# Designing a minibinder against thioredoxin domain-containing protein 12

The target is thioredoxin domain-containing protein 12 from Euthyneura.

Target sequence: MAPFMMLAASALLGSVSAATEQMKSWGKNIHWVSFKEGQRIAREQKKPAMVVIHKSWCRACKALRPRFANSPEIEAMSNDFIMINVEDDDEPRGSEYKPDGAYIPRILFLGPDGQVLNHVFNQKGNSMYKFYYSDAFSIVESMKQVLRLTSGSGRSPVFKGREL

Starting binder sequence: MNIDEFELIEEEEYEVEAGQYYKLLDELSPGLELLEGIMYTDEEGNPVQFEIVRKPNGKKVLRIFIIDEKENKAVLKIYKPKQ

Here is the predicted structure of the unmutated complex.
Amino acid sequence: MAPFMMLAASALLGSVSAATEQMKSWGKNIHWVSFKEGQRIAREQKKPAMVVIHKSWCRACKALRPRFANSPEIEAMSNDFIMINVEDDDEPRGSEYKPDGAYIPRILFLGPDGQVLNHVFNQKGNSMYKFYYSDAFSIVESMKQVLRLTSGSGRSPVFKGREL
Amino acid sequence: MNIDEFELIEEEEYEVEAGQYYKLLDELSPGLELLEGIMYTDEEGNPVQFEIVRKPNGKKVLRIFIIDEKENKAVLKIYKPKQ
């Protein structure tokens, strides 16, 4: 009789990126992911994504960071999005990620299929830099717009009388 | 940002070692509240920080910080709104 070998089916360790300390500086309770990982998860889960594109040495980025990180509304709404943090050289290269230019910071939204939602931008902001946000209120307004546009794919089920 | 609605009030050039430009800009920014700003690369490939800030006295200025890495220089231009 031949002996049986037990194969440990060990460790398909998925490449799970832990949030870095720099990512956590944009909100410690937000589940930040890299761009590649975020695209994958968003498609698998059929969820919209938010992409924050910034550089470590940019004053406008440094000014936005605490305004973003300290918003309880952004933190709460982040559970309905795949939250993607892109610093420095990790910036995606396609022209679709620069709809009106390569300036920073930029905040872009992706639909559940991974397409950039160019019609979601800071409508009350500077029209020459449509994807620049200077405050959390404007960001929350865009997050609300995305959830309305993608309802049923990026929202928790609504149960009337679920506490009944 | 429409620079035509602003007038230049200060311009200073700095000699700066490579990798020290953002440290210099931070040192030139004490007490400034950034109201609006972006960073971009101009047609010559120079990084440019373009910002509207509020000074501690409450007045707003436009600042343009241009990094010329080839020449080890940076230029800070400060503008006030035209009256």

Every structure and outcome here is computed, with no binding measurement behind it.

## I38A

In the starting design, our baseline, binder strand residue I38 packs against the target's Y103, Y129 and Y132. Can alanine do the same job?

The calculation strongly disfavors it. A38 no longer reaches Y132. Although binder F50 picks up Y129, binder Y40 loses Y103 and Q49 loses its hydrogen bonds to the target backbone. A methyl group is probably too small for this aromatic patch.

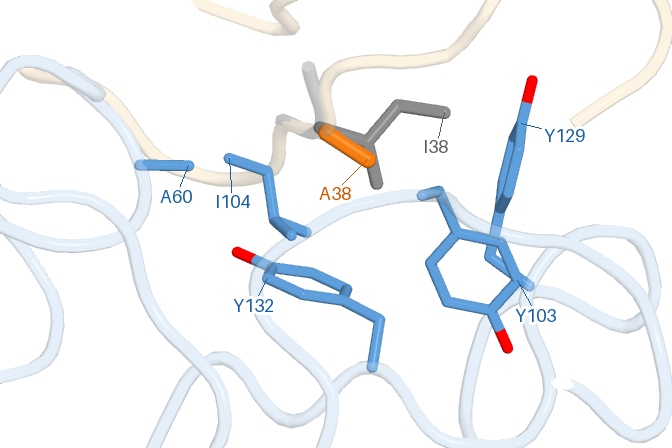
I38A beside target Y103, Y129 and Y132, with the old side chain gray, the new one orange and target residues blue. Only one of the repeated predictions is pictured each time, with dashes for its possible hydrogen bonds; the discussion ignores those that don't recur across predictions.

## L32H+E36Y+I38L

Binder L32 grazes target R59, E36 hydrogen-bonds to target N126 and rests on Y132, and I38 meets the tyrosines. What happens when all three change?

This candidate is strongly disfavored. H32 stays peripheral and L38 keeps the tyrosine contacts, but Y36 merely packs on N126 and Y132. Binder Q49 loses its backbone bonds, while D26 gains a salt bridge to target R59. The missing hydrogen bonds may matter, though no single mutation can be blamed.

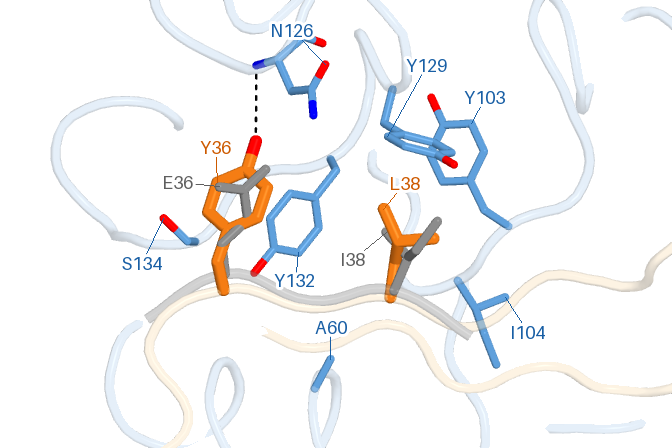
I38L and E36Y near target Y103, N126, Y129 and Y132.

## M1Q+M39K+E51D

Binder M1 brushes target N126. M39 packs against target K55, W57 and I104, pairing backbones with I104, and E51 forms a salt bridge with target R59. Can glutamine, lysine and aspartate stand in?

They are strongly disfavored, and no reliable binding arrangement emerges. Plausibly, lysine brings charge into a largely nonpolar site while the shorter aspartate struggles to reach R59.

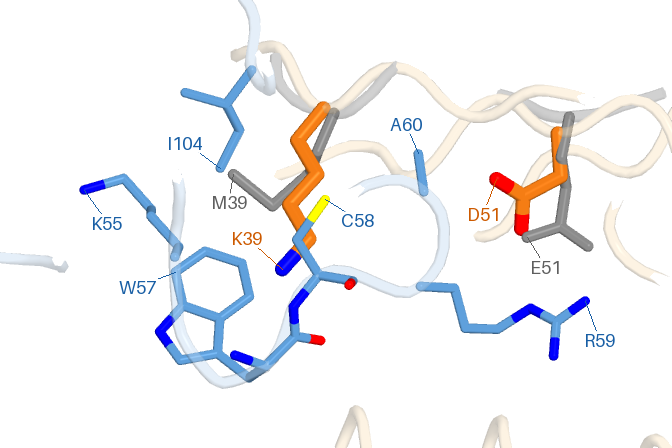
M39K and E51D overlaid on the baseline pose, near target K55, W57, R59 and I104.

## Q49Y

Binder Q49 hydrogen-bonds to the backbone of target W57 and R59. Is an aromatic ring a good trade?

The calculation disfavors it. Y49 packs on W57, and binder M1 gains a backbone hydrogen bond to target N126, but the glutamine's bonds are gone. The amide seems to suit this exposed backbone better than a ring does.

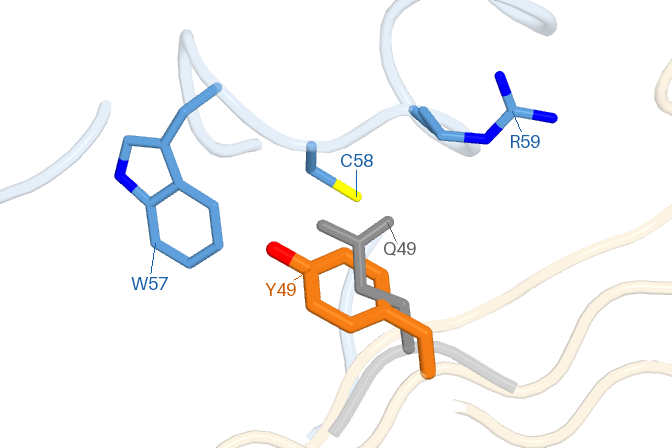
Q49Y beside target W57, C58 and R59.

## L35W

Binder L35 only skims target Y132 and S134. What does a much larger side chain do here?

Tryptophan is disfavored. It makes only glancing contact with target R67, Y132 and S134, while binder S29 loses its hydrogen bond to target R59 and Q49 loses its backbone bonds. The bulk may shift the binder without adding useful packing.

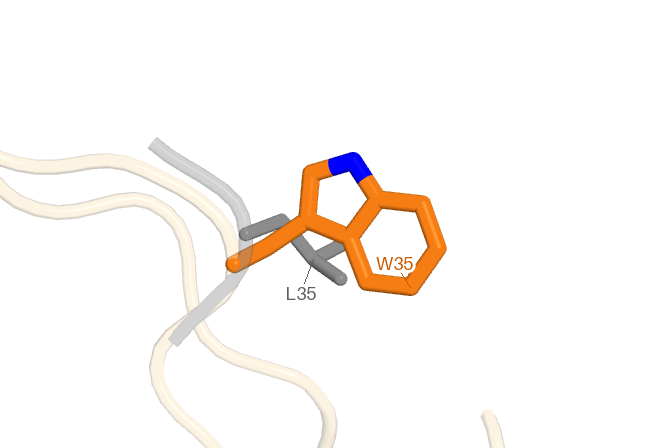
L35W, with no target residue close enough to be drawn.

## D26N+L32V+L34K

Binder D26 forms a salt bridge with target K62, and L32 grazes R59. L34 lies against R59, A60 and A63 in a target helix, with a backbone hydrogen bond to R67. How do these replacements fare?

The candidate is strongly disfavored, and its placement is uncertain. Removing an acid and adding a lysine probably suits this positively charged helix poorly, especially as the lysine replaces a leucine that covers alanines.

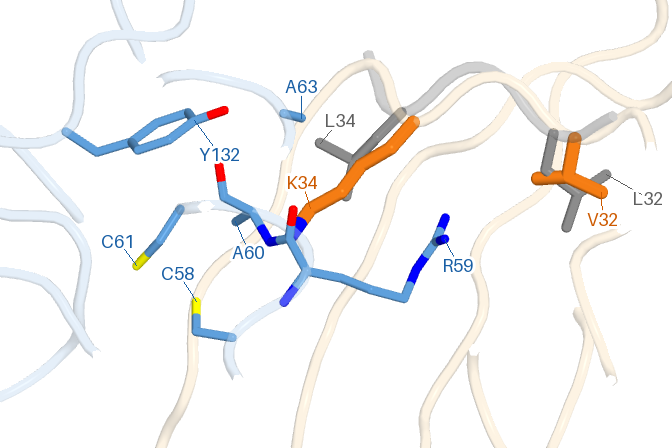
L34K and L32V overlaid on the baseline pose, near target R59, A60 and A63.

## L32D+L34I+Q49Y

Binder L32 borders target R59, L34 covers R59, A60 and A63, and Q49 bonds to the target backbone. What if position 34 stays hydrophobic while the others change character?

This combination is also strongly disfavored. D32 makes no lasting contact, I34 loses A60, and Y49 packs on R59 without the glutamine's hydrogen bonds. Binder D26 does gain a salt bridge to R59. Q49Y is disfavored on its own, and a looser fit at position 34 may add to the cost.

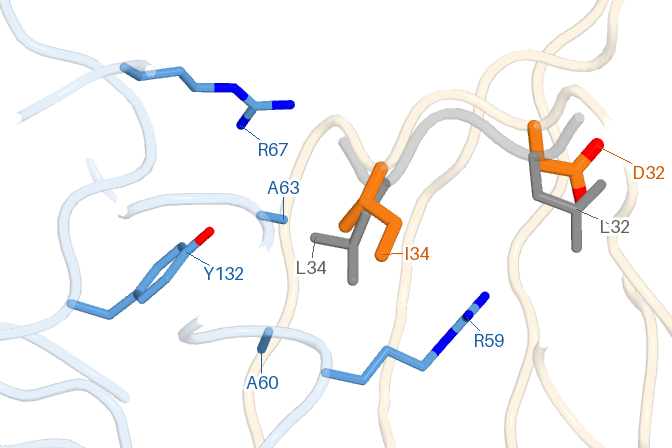
L34I and L32D near target R59, A60, A63 and R67.

## L25N+M39L+R63K

Binder L25 packs on target R59, M39 sits against target K55, W57 and I104, and binder R63 lies near the like-charged R59. Does the interface accommodate these substitutions?

The calculation strongly disfavors them and finds no dependable pose. Asparagine removes nonpolar surface, branched leucine may fit less well than flexible methionine, and lysine leaves the like charge in place. Their separate effects are unknown.

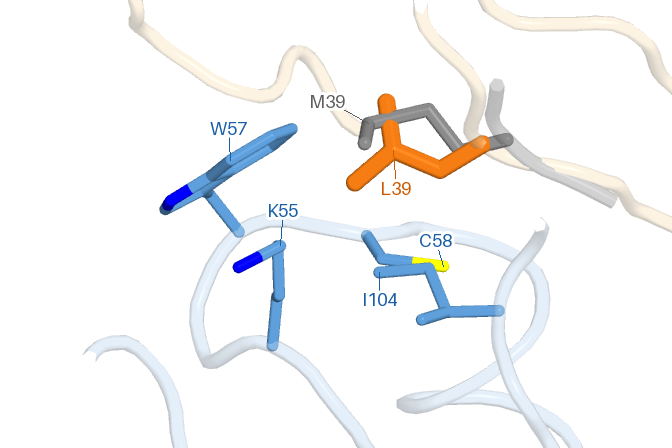
M39L overlaid on the baseline pose, near target K55, W57, C58 and I104.

## E36P+Y40H+R63K

Binder E36 engages target N126 and Y132, Y40 packs on target Y103, and R63 sits near target R59. What follows from proline, histidine and lysine at these positions?

The result is strongly disfavored, with no trustworthy model of the complex. Proline cannot reproduce glutamate's side-chain hydrogen bonding and may distort the strand that runs along the target. Histidine may also cover Y103 less well.

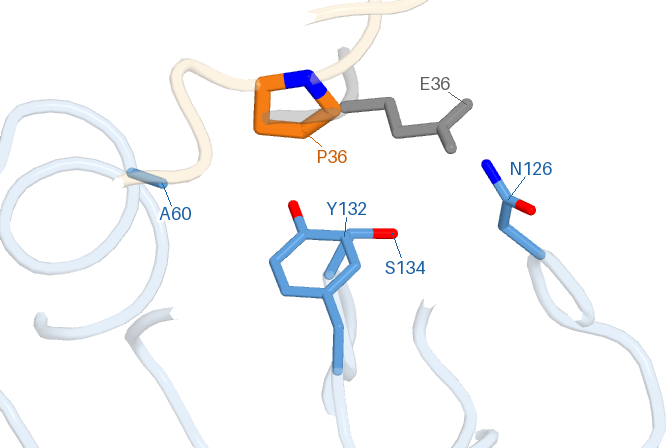
E36P near target N126, Y132 and S134.

## L34Q+E36W+V53E

Binder L34 covers the target helix, E36 bonds to target N126, and V53 lightly touches target R59. Can polar and nonpolar character be rearranged this way?

The calculation strongly disfavors the candidate and cannot place it with confidence. Glutamate might complement R59, but any benefit is probably outweighed by putting a polar group over the alanines and a bulky ring in place of E36.

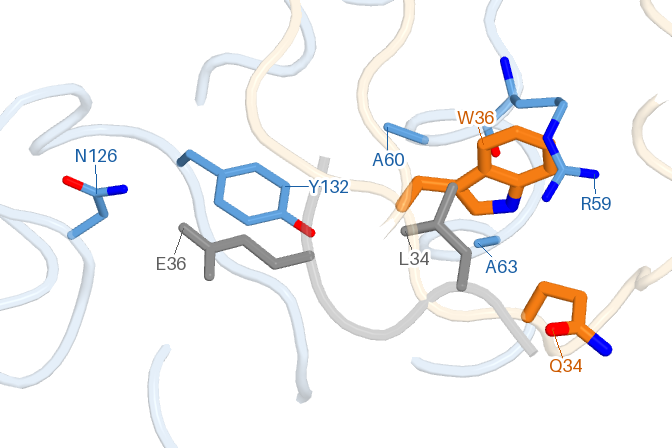
L34Q and E36W overlaid on the baseline pose, near target R59, A60, A63, N126 and Y132.

## Y22F+S29P+L35E

Binder Y22 packs on target W57, S29 hydrogen-bonds to target R59, and L35 skims target Y132 and S134. How does this set compare?

It is strongly disfavored. F22 keeps W57 and E35 stays marginal, but P29 has no stable target contact. Binder E27 and L28 now meet R59, L25 leaves it, and Q49 loses its backbone bonds. Proline may reshape the loop, though its effect is not isolated.

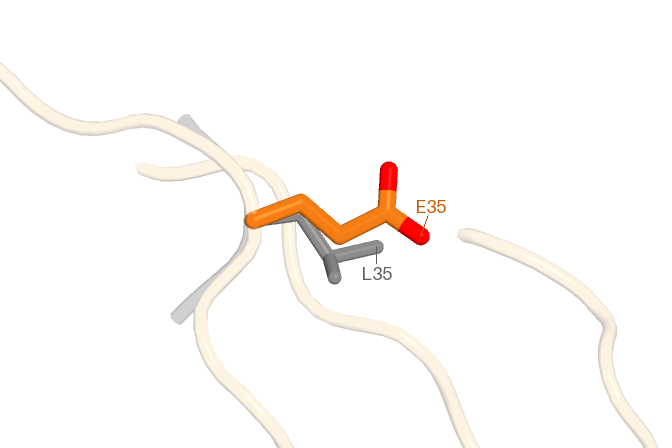
L35E, with no target residue near enough to be shown.

## E36P+F50Y+E51N

Binder E36 bonds to target N126, F50 has no persistent target contact, and E51 pairs with target R59. What comes of replacing both acids along with F50?

Again the candidate is strongly disfavored, and its pose is unresolved. Neutral asparagine cannot form the salt bridge, and proline may disrupt the strand, so either could contribute.

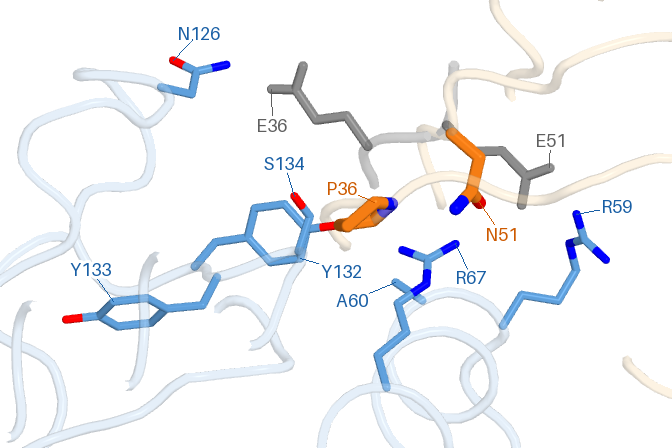
E36P and E51N overlaid on the baseline pose, near target R59, N126 and Y132.

## Q49W

Binder Q49 still bonds to the backbone of target W57 and R59. Does tryptophan behave differently from tyrosine?

It too is disfavored. W49 packs on W57 but gives up the hydrogen bonds. Both rings suggest that packing here does not repay the loss of the amide.

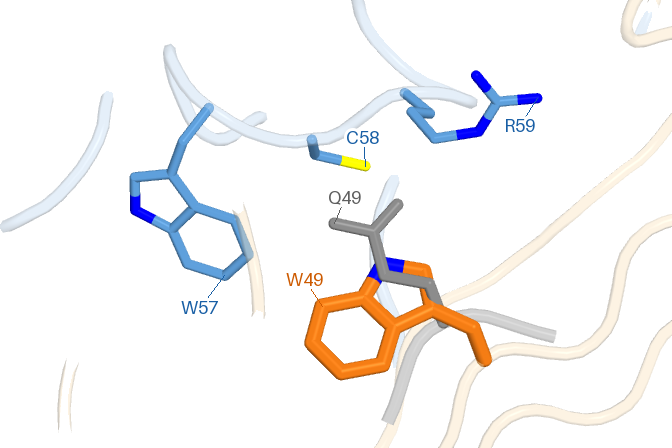
Q49W beside target W57, C58 and R59.

## Y22M

Y22, in the binder's helix, packs on target W57. What happens when a flexible chain replaces its ring?

The calculation favors methionine, and this candidate becomes the baseline. M22 keeps W57 and also reaches target R59, while binder P47 gains contact with W57. Methionine can probably bend to follow both the indole ring and the nonpolar stem of the arginine.

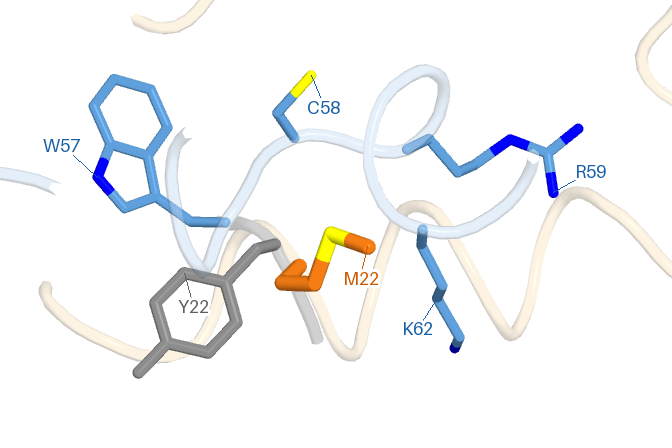
Y22M near target W57, C58, R59 and K62.

## L25F+I38V+K60L

In the baseline carrying M22, binder L25 packs on target R59, I38 meets target Y103, Y129 and Y132, and binder K60 makes no steady target contact. What do these mutations do together?

The candidate is favored, and all three are carried forward. F25 spans W57 and R59, V38 keeps the tyrosine contacts, and L60 stays out of the interface. Binder M22 gains target K62, although M39 loses target K55 and Q49 loses its bond to W57. Broader packing by F25 is a plausible reason, but the credit cannot be divided.

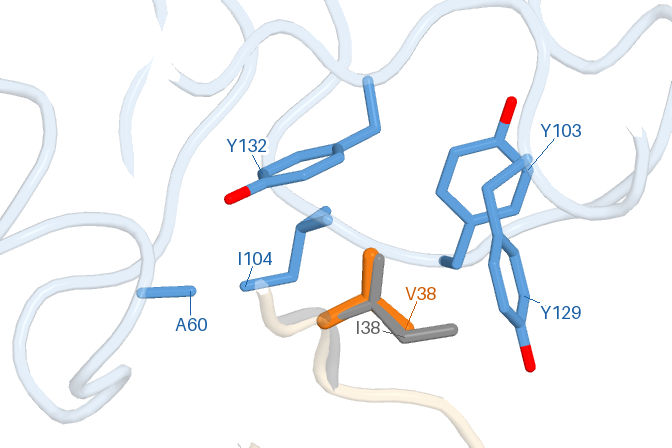
I38V beside target Y103, Y129 and Y132.

## The resulting design

The best design carries Y22M+L25F+I38V+K60L. The calculation strongly favors it over the start and models its interface with confidence.

Final binder sequence: MNIDEFELIEEEEYEVEAGQYMKLFDELSPGLELLEGVMYTDEEGNPVQFEIVRKPNGKLVLRIFIIDEKENKAVLKIYKPKQ

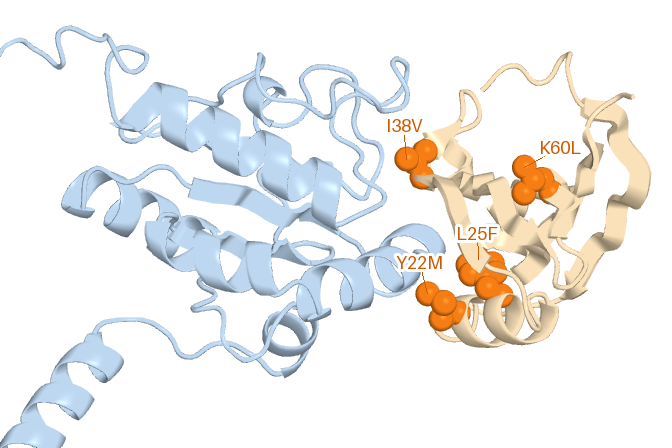
The final complex, with the target pale blue, the binder pale orange and the side chains that differ from the start as orange spheres.

## What this target wants

The predictions favor nonpolar coverage of target W57 and R59. Methionine at binder position 22 has the clearest support, since it is favored alone. F25 extends that surface, with binder Y21 and P47 also meeting W57.

Along the binder's strand, the favored designs keep L34 on the target helix, M39 against target W57 and I104, and Y40 on target Y103. Backbone hydrogen bonds from binder 34, 37 and 39 hold this strand to the target. Position 38 appears to need a branched hydrophobic residue, isoleucine or valine, large enough to reach target Y132.

Polar partners complete the modelled interface: binder acids D26 and E51 for target K62 and R59, E36 for target N126, S29 for target R59, and Q49 for the backbone of R59.

The predictions argue against alanine at binder position 38, tryptophan at 35 and large aromatic rings at 49. With less certainty, because these appear only in combinations, they also disfavor proline at 29 or 36, lysine at 34 or 39, and loss of the interface acids.